# A minibinder for an Actinomycetes HEAT repeat protein

The binder covers a mostly helical surface near the N-terminus of a HEAT repeat protein from Actinomycetes. Small and hydrophobic side chains fill the middle, with charged residues and loops around them. All structures and binding effects here are model predictions, and experiments might show something different.

Target sequence: MADDPDARVRIAAFHALSCDRCKSDSCAPGPDRVLEPALHHLSSDPDPQVRLRAAELVGKFAHSDARAVAALKASHTKDPSPAVRKKAGWYAPGGTIYERTAPPAP

Starting binder sequence: DDDDALRRAVKRGLNAAERDVDSVGPDSPEARRFRRAIRYMRDGLKSASPTTLILLPLFLEFLKFQIKPFIAKFNS

Here is the predicted structure of the unmutated complex.
Amino acid sequence: MADDPDARVRIAAFHALSCDRCKSDSCAPGPDRVLEPALHHLSSDPDPQVRLRAAELVGKFAHSDARAVAALKASHTKDPSPAVRKKAGWYAPGGTIYERTAPPAP
Amino acid sequence: DDDDALRRAVKRGLNAAERDVDSVGPDSPEARRFRRAIRYMRDGLKSASPTTLILLPLFLEFLKFQIKPFIAKFNS
Repeated sequence: MADDPDARVRIAAFHALSCDRCKSDSCAPGPDRVLEPALHHLSSDPDPQVRLRAAELVGKFAHSDARAVAALKASHTKDPSPAVRKKAGWYAPGGTIYERTAPPAP
Repeated sequence: DDDDALRRAVKRGLNAAERDVDSVGPDSPEARRFRRAIRYMRDGLKSASPTTLILLPLFLEFLKFQIKPFIAKFNS
């Protein structure tokens, strides 16, 4: 895994793109540009570490985009990796991170 | 070929990012982290699958966005 530069760079990319450092007053690349690749890699990437990092990024959209919710639920129940199932569960509705990050009531 | 054009664009962007990191002079944990990310992207770019290749511009854009305040801190 460490000697596979193809997977290693994908892992690093999603880890970086999911980082909270873009939360304040700057965001590059913008959220619409990252969600679609994250959804694709969460469902389809052969490397479980890439899928795990993609789940973290997809999770940032769980309160605003129905595609993110659907993908997290699917990964939570169907991903062959226990780590990916657990991580997706945290970000899916009913999960600890999902509940902790819910937007305030109107 | 569209993939070749994308590889060339990413390669140009990595070279520019490395020049920016190198412009601040002394070694630092931040500079080492940026150089490592650049190295990962260069290594991946050589044999990038189509799924990896489409991620590299996004990673590069993020990296450049992170490098910008680092350079500004050095020059202030």

Each variant is built from the best design so far, called the baseline, and compared with it. Substitutions are always in the binder.

## The loop and the face of helix 3

Is binding impaired by D43N with S49A? D43, in helix 2, grazes the target's P5, while the loop residue S49 hydrogen-bonds to the target's D6 through both backbone and side chain.

Yes, predicted binding is impaired, and the binder cannot be placed reliably. Alanine lacks serine's hydroxyl, a plausible cause, but D43N may contribute. The baseline stays.

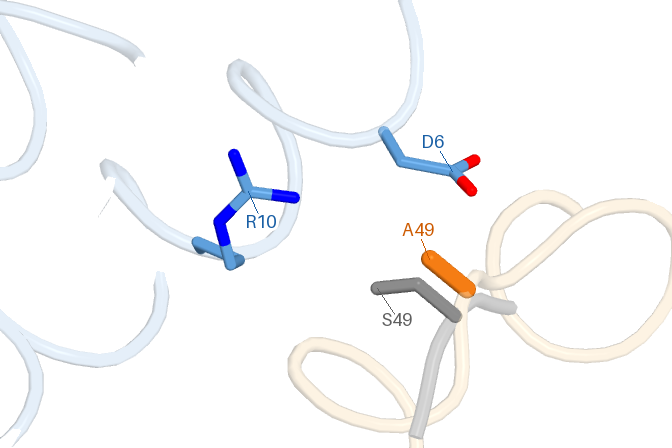
S49A near the target's D6 and R10, with the old side chain gray, the new one orange and target residues blue. Here and below, any dashes link polar atoms that lie close in one sampled model; the text follows the consensus of the predictions, so the two can differ.

If T51S and F59Y were made, would you expect a stronger or weaker binder? In helix 3, T51 rests against the target's H41, and F59 covers its V9, A12, A13 and A16.

Stronger, by prediction, and this becomes the baseline. S51 only brushes the target's R10 and H41, while Y59 keeps the three alanines, whose small side chains probably leave room for a ring. Neither substitution can be credited alone.

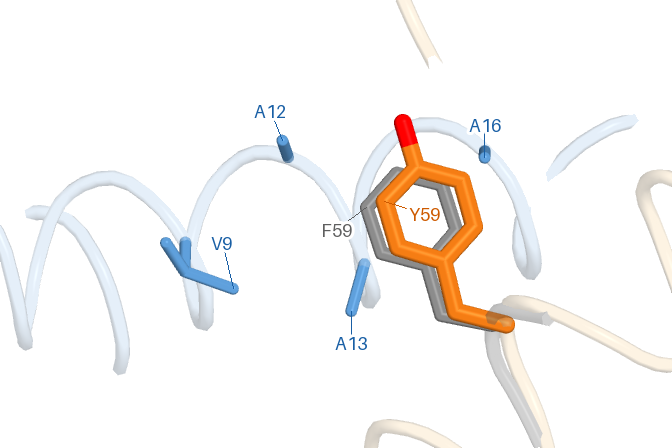
F59Y beside the target's V9, A12, A13 and A16.

True or false: S49D with L58N strengthens predicted binding. S49 bonds to the target's D6, and L58 lies against its P29, R33 and P37.

False; predicted binding gets much weaker, with no dependable pose, and the pair is dropped. Aspartate may repel the target's D6, and asparagine is a poor stand-in for leucine against prolines. Either could be responsible.

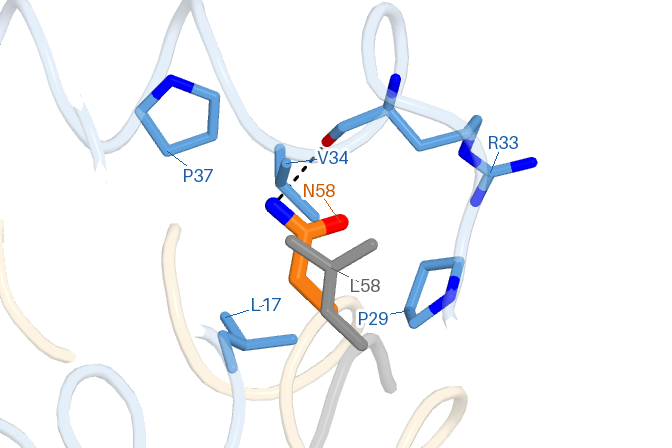
L58N among the target's L17, P29, R33, V34 and P37.

Does F62N reduce the binder's predicted affinity? In the baseline, this helix 3 phenylalanine touches the target's A16 and C19.

No, it raises it, and N62 is carried forward. The asparagine touches the target's L17 and hydrogen-bonds to its D20 and the backbone of A28, although binder E61 loses contact with A28. This spot seems to suit a small polar group better than a ring.

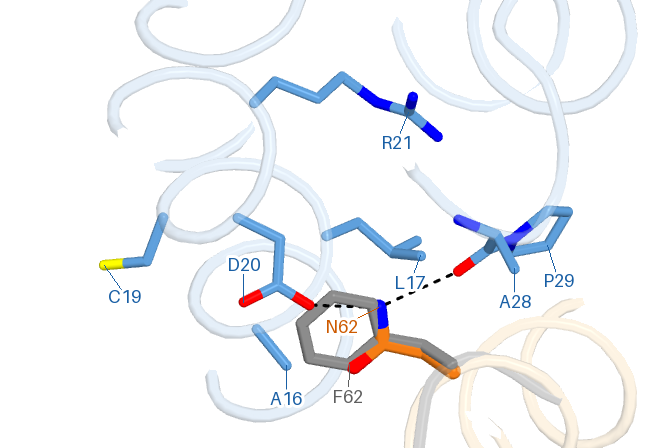
F62N with the target's A16, L17, D20, A28 and their neighbors.

Do S51Q and L55F together hurt or help? S51 lightly touches the target's R10 and H41, and L55 nestles against its R10, F14 and H41.

They hurt predicted binding badly, leaving the pose uncertain, and are discarded. Both side chains grow, so crowding is a reasonable guess, though their effects cannot be separated.

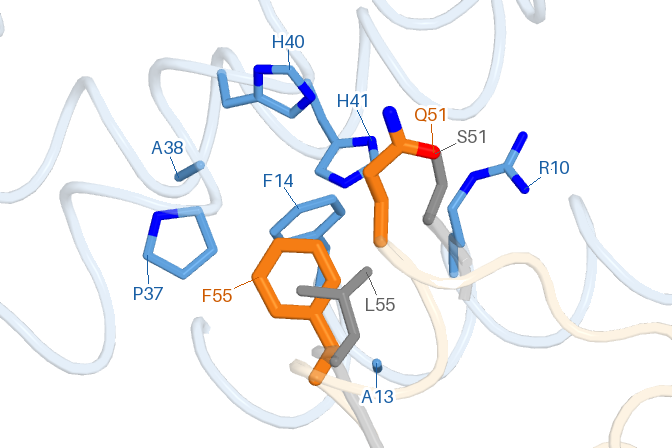
L55F and S51Q near the target's R10, F14, H41 and surrounding residues.

Does Y59L represent an improvement? The tyrosine spans the target's A12, A13 and A16.

No; predicted binding is about the same, and Y59 stays. Leucine reaches only the target's A13, but binder Y40 gains contact with the target's V9, and binder L55 with A13. These neighbors may compensate, so a ring appears optional.

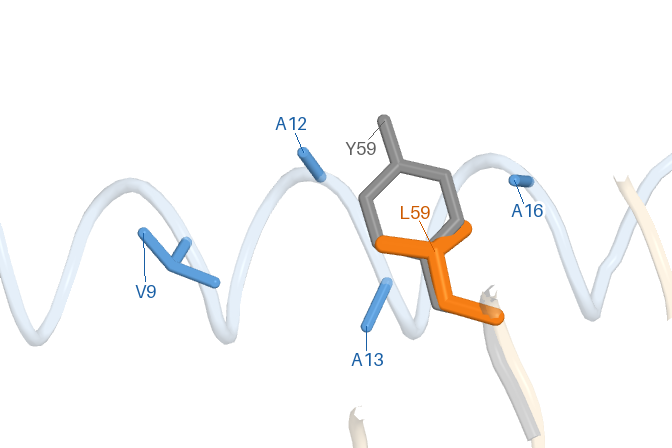
Y59L facing the target's V9, A12, A13 and A16.

## Around the target's R33 and D6, and farther along helix 3

Is binding impaired by E61W with Q66H? E61 touches the target's P29 and forms a salt bridge with its R33, while Q66 skims its D20.

Yes, severely in the prediction, which settles on no trustworthy pose. Tryptophan adds bulk and cannot make the salt bridge, a likely cost, though Q66H may share the blame. Neither is kept.

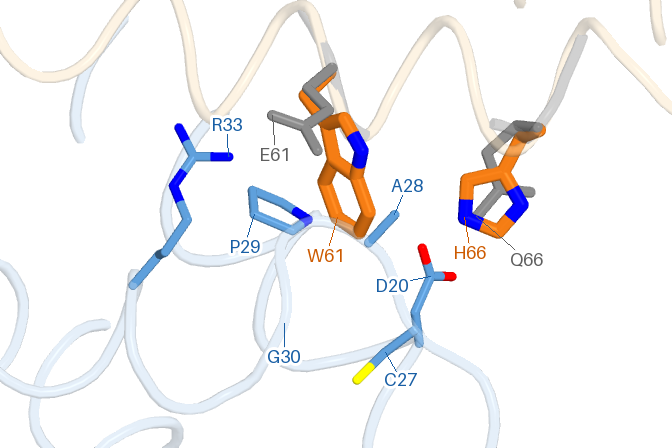
E61W and Q66H overlaid on the baseline pose, near the target's D20, A28, P29 and R33.

Would A48R make a stronger or weaker binder? This loop alanine makes only glancing contact with the target's D6.

A far weaker one is predicted, with no reliable placement, so A48 remains. Arginine might seem a natural partner for aspartate, but its length may disturb the loop that presents S49.

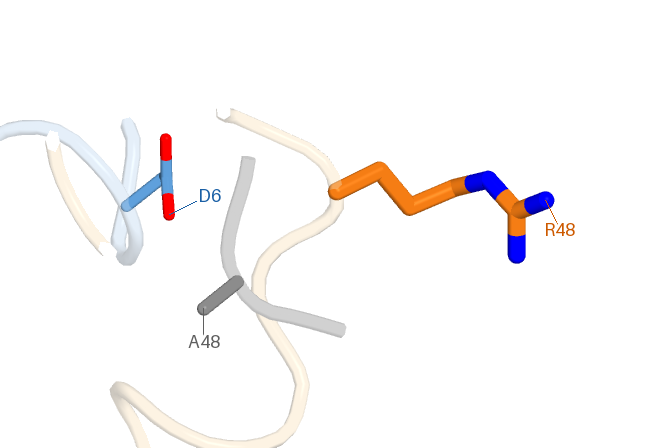
A48R overlaid on the baseline pose, beside the target's D6.

True or false: S49V with L56M strengthens predicted binding. S49 hydrogen-bonds to the target's D6, and L56 just reaches its V9.

False; predicted binding falls sharply, the pose is unresolved, and the baseline holds. Valine cannot donate a side-chain hydrogen bond. Every S49 replacement fares worse, which suggests the serine matters, although each comes with a second substitution.

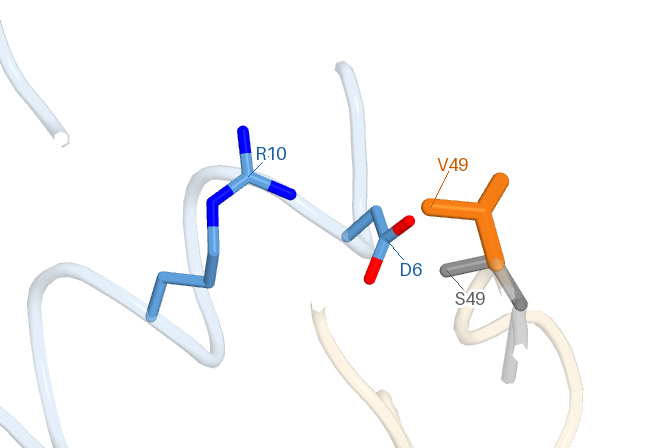
S49V next to the target's D6 and R10.

Does L58Q reduce predicted affinity? The leucine sits against the target's P29, R33 and P37.

Yes, greatly, and no convincing pose emerges, so L58 stays. This substitution stands alone and agrees with the variant containing L58N: the two prolines and the arginine's hydrocarbon stem probably need a nonpolar partner.

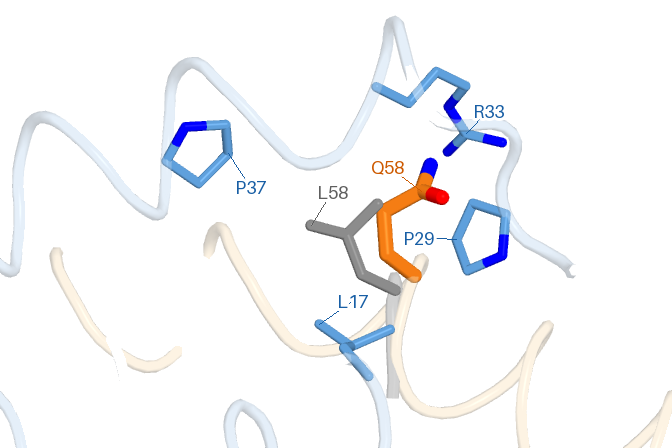
L58Q overlaid on the baseline pose, among the target's L17, P29, R33 and P37.

Does P69V hurt or help? This helix 3 proline has no lasting contact with the target.

It helps predicted binding and joins the baseline. Valine makes no steady contact either, so the interface does not explain the gain. Removing a proline may steady the helix by restoring a backbone hydrogen bond.

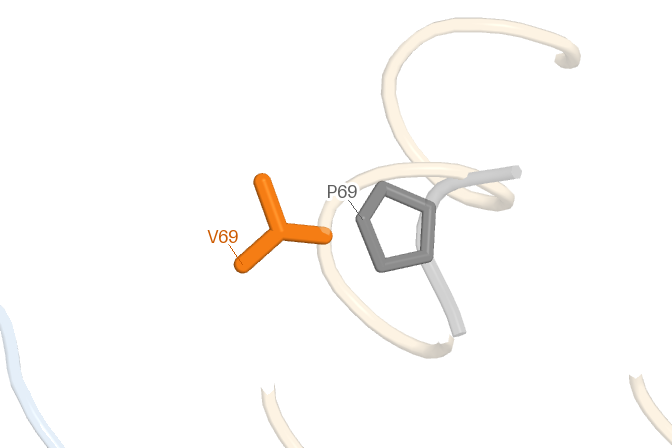
P69V, with no target residue close enough to be drawn.

## Both ends of the binding face

Does E18Q with T52S improve binding? E18, in helix 1, has no steady target contact. T52 hydrogen-bonds to the target's D6 and R10 and presses against both, as well as V9.

No, a large regression is predicted, without a credible pose, and the pair is set aside. Serine keeps the hydroxyl but lacks a methyl group that may help seat it. E18Q could also play a part.

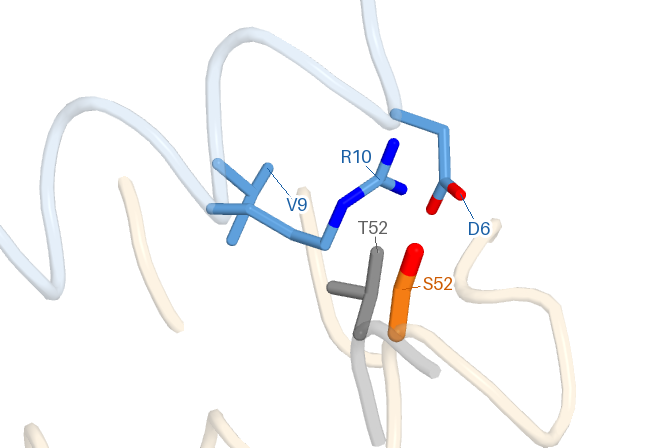
T52S overlaid on the baseline pose, near the target's D6, V9 and R10.

Is binding impaired by E61N with N62D? E61 touches the target's P29 and pairs with its R33. N62 touches its L17 and hydrogen-bonds to D20 and the A28 backbone.

Yes, predicted binding is heavily impaired and the placement is unreliable, so the baseline stands. As with E61W, the charge facing the target's R33 is removed, but this pair alone cannot establish the cause.

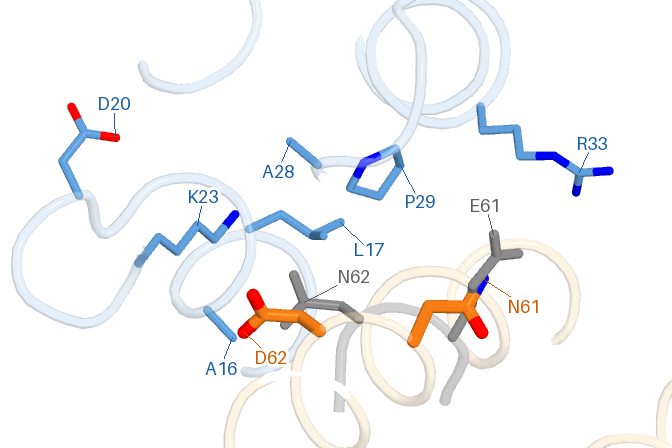
N62D and E61N near the target's L17, D20, A28, P29 and R33.

Would N62D alone give a stronger or weaker binder? The asparagine again starts against the target's L17, bonded to D20 and the A28 backbone.

Neither; predicted binding is comparable, and N62 is retained. Aspartate trades those contacts for a salt bridge with the target's R21, which binder Q66 now also touches. The exchange appears even, pointing to E61N, alone or in combination, as the source of the preceding loss.

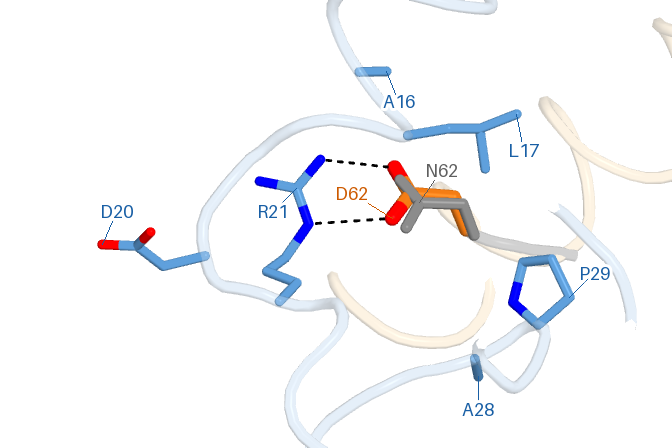
N62D with the target's L17, D20, R21, A28 and their neighbors.

True or false: E30R with F65H strengthens predicted binding. E30, in helix 2, makes no consistent target contact, while F65 lies over the target's S26, C27 and A28.

True, predicted binding improves, and both enter the baseline. R30 has no steady contact, and H65 keeps only the target's A28. Binder M41, L56 and Y59 gain contact with the target's V9, while binder T52 loses it. A subtle reseating may help, but neither substitution is isolated.

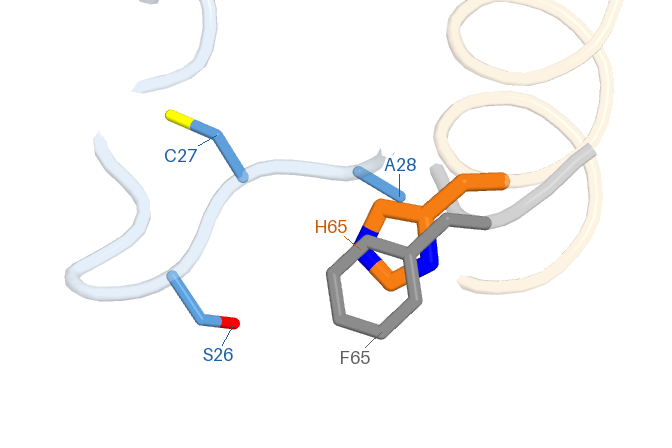
F65H beside the target's S26, C27 and A28.

Does T52S alone reduce predicted affinity? The threonine hydrogen-bonds to the target's R10 and to the backbone and side chain of D6, and also leans on R10.

Yes, by a wide margin, so T52 stays. Serine preserves these contacts, yet the pose shifts and binder L58 loses its contact with the target's R33. Threonine's branched side chain probably helps hold the helix in position, which would also fit the result of E18Q with T52S.

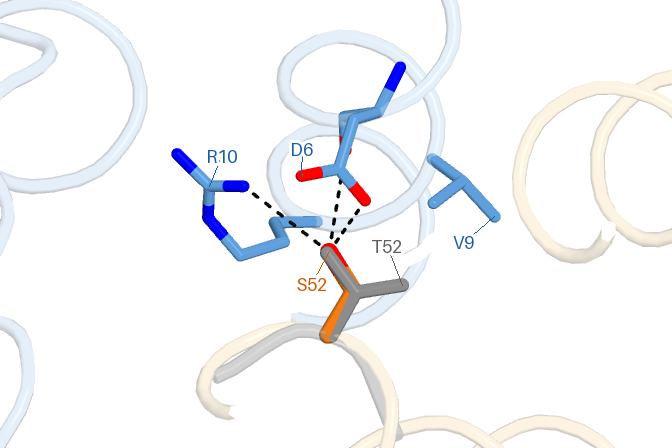
T52S near the target's D6, V9 and R10.

## The whole interface

The best design carries E30R, T51S, F59Y, F62N, F65H and P69V. It is predicted to bind far better than the start, with a confidently modelled interface.

Final binder sequence: DDDDALRRAVKRGLNAAERDVDSVGPDSPRARRFRRAIRYMRDGLKSASPSTLILLPLYLENLKHQIKVFIAKFNS

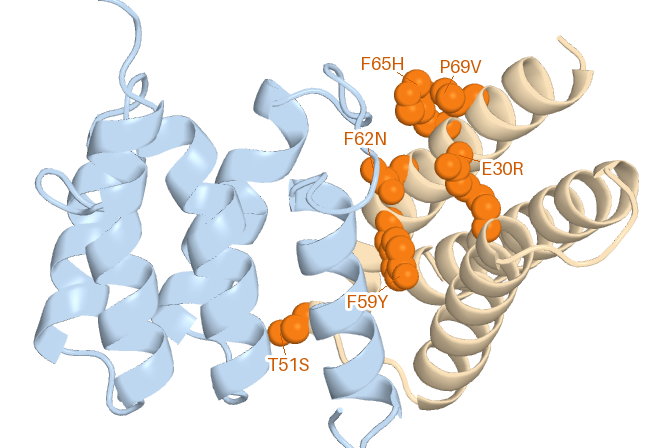
The final complex, with the target pale blue, the binder pale orange and side chains that differ from the start as orange spheres.

What does this target want from a binder? The predictions favor threonine at binder position 52, bonding to the target's D6 and R10, and probably serine at 49, also bonding to D6. They favor leucine at 58 against the target's P29, R33 and P37, with glutamate at 61 pairing with R33.

Between these anchors, binder L55 meets the target's R10, F14 and H41, and position 59 accepts tyrosine or leucine over the alanine patch. Binder Y40, M41, D43 and L56 cover the target's R8 and V9. Position 62 favors a small polar side chain, asparagine or aspartate, over phenylalanine, and 69 favors valine over proline.

The predictions argue against arginine at 48, serine at 52 and a polar amide at 58. With less certainty, since the evidence comes from paired substitutions, they also discourage replacing S49, enlarging 51 and 55 together, or removing the charge at 61.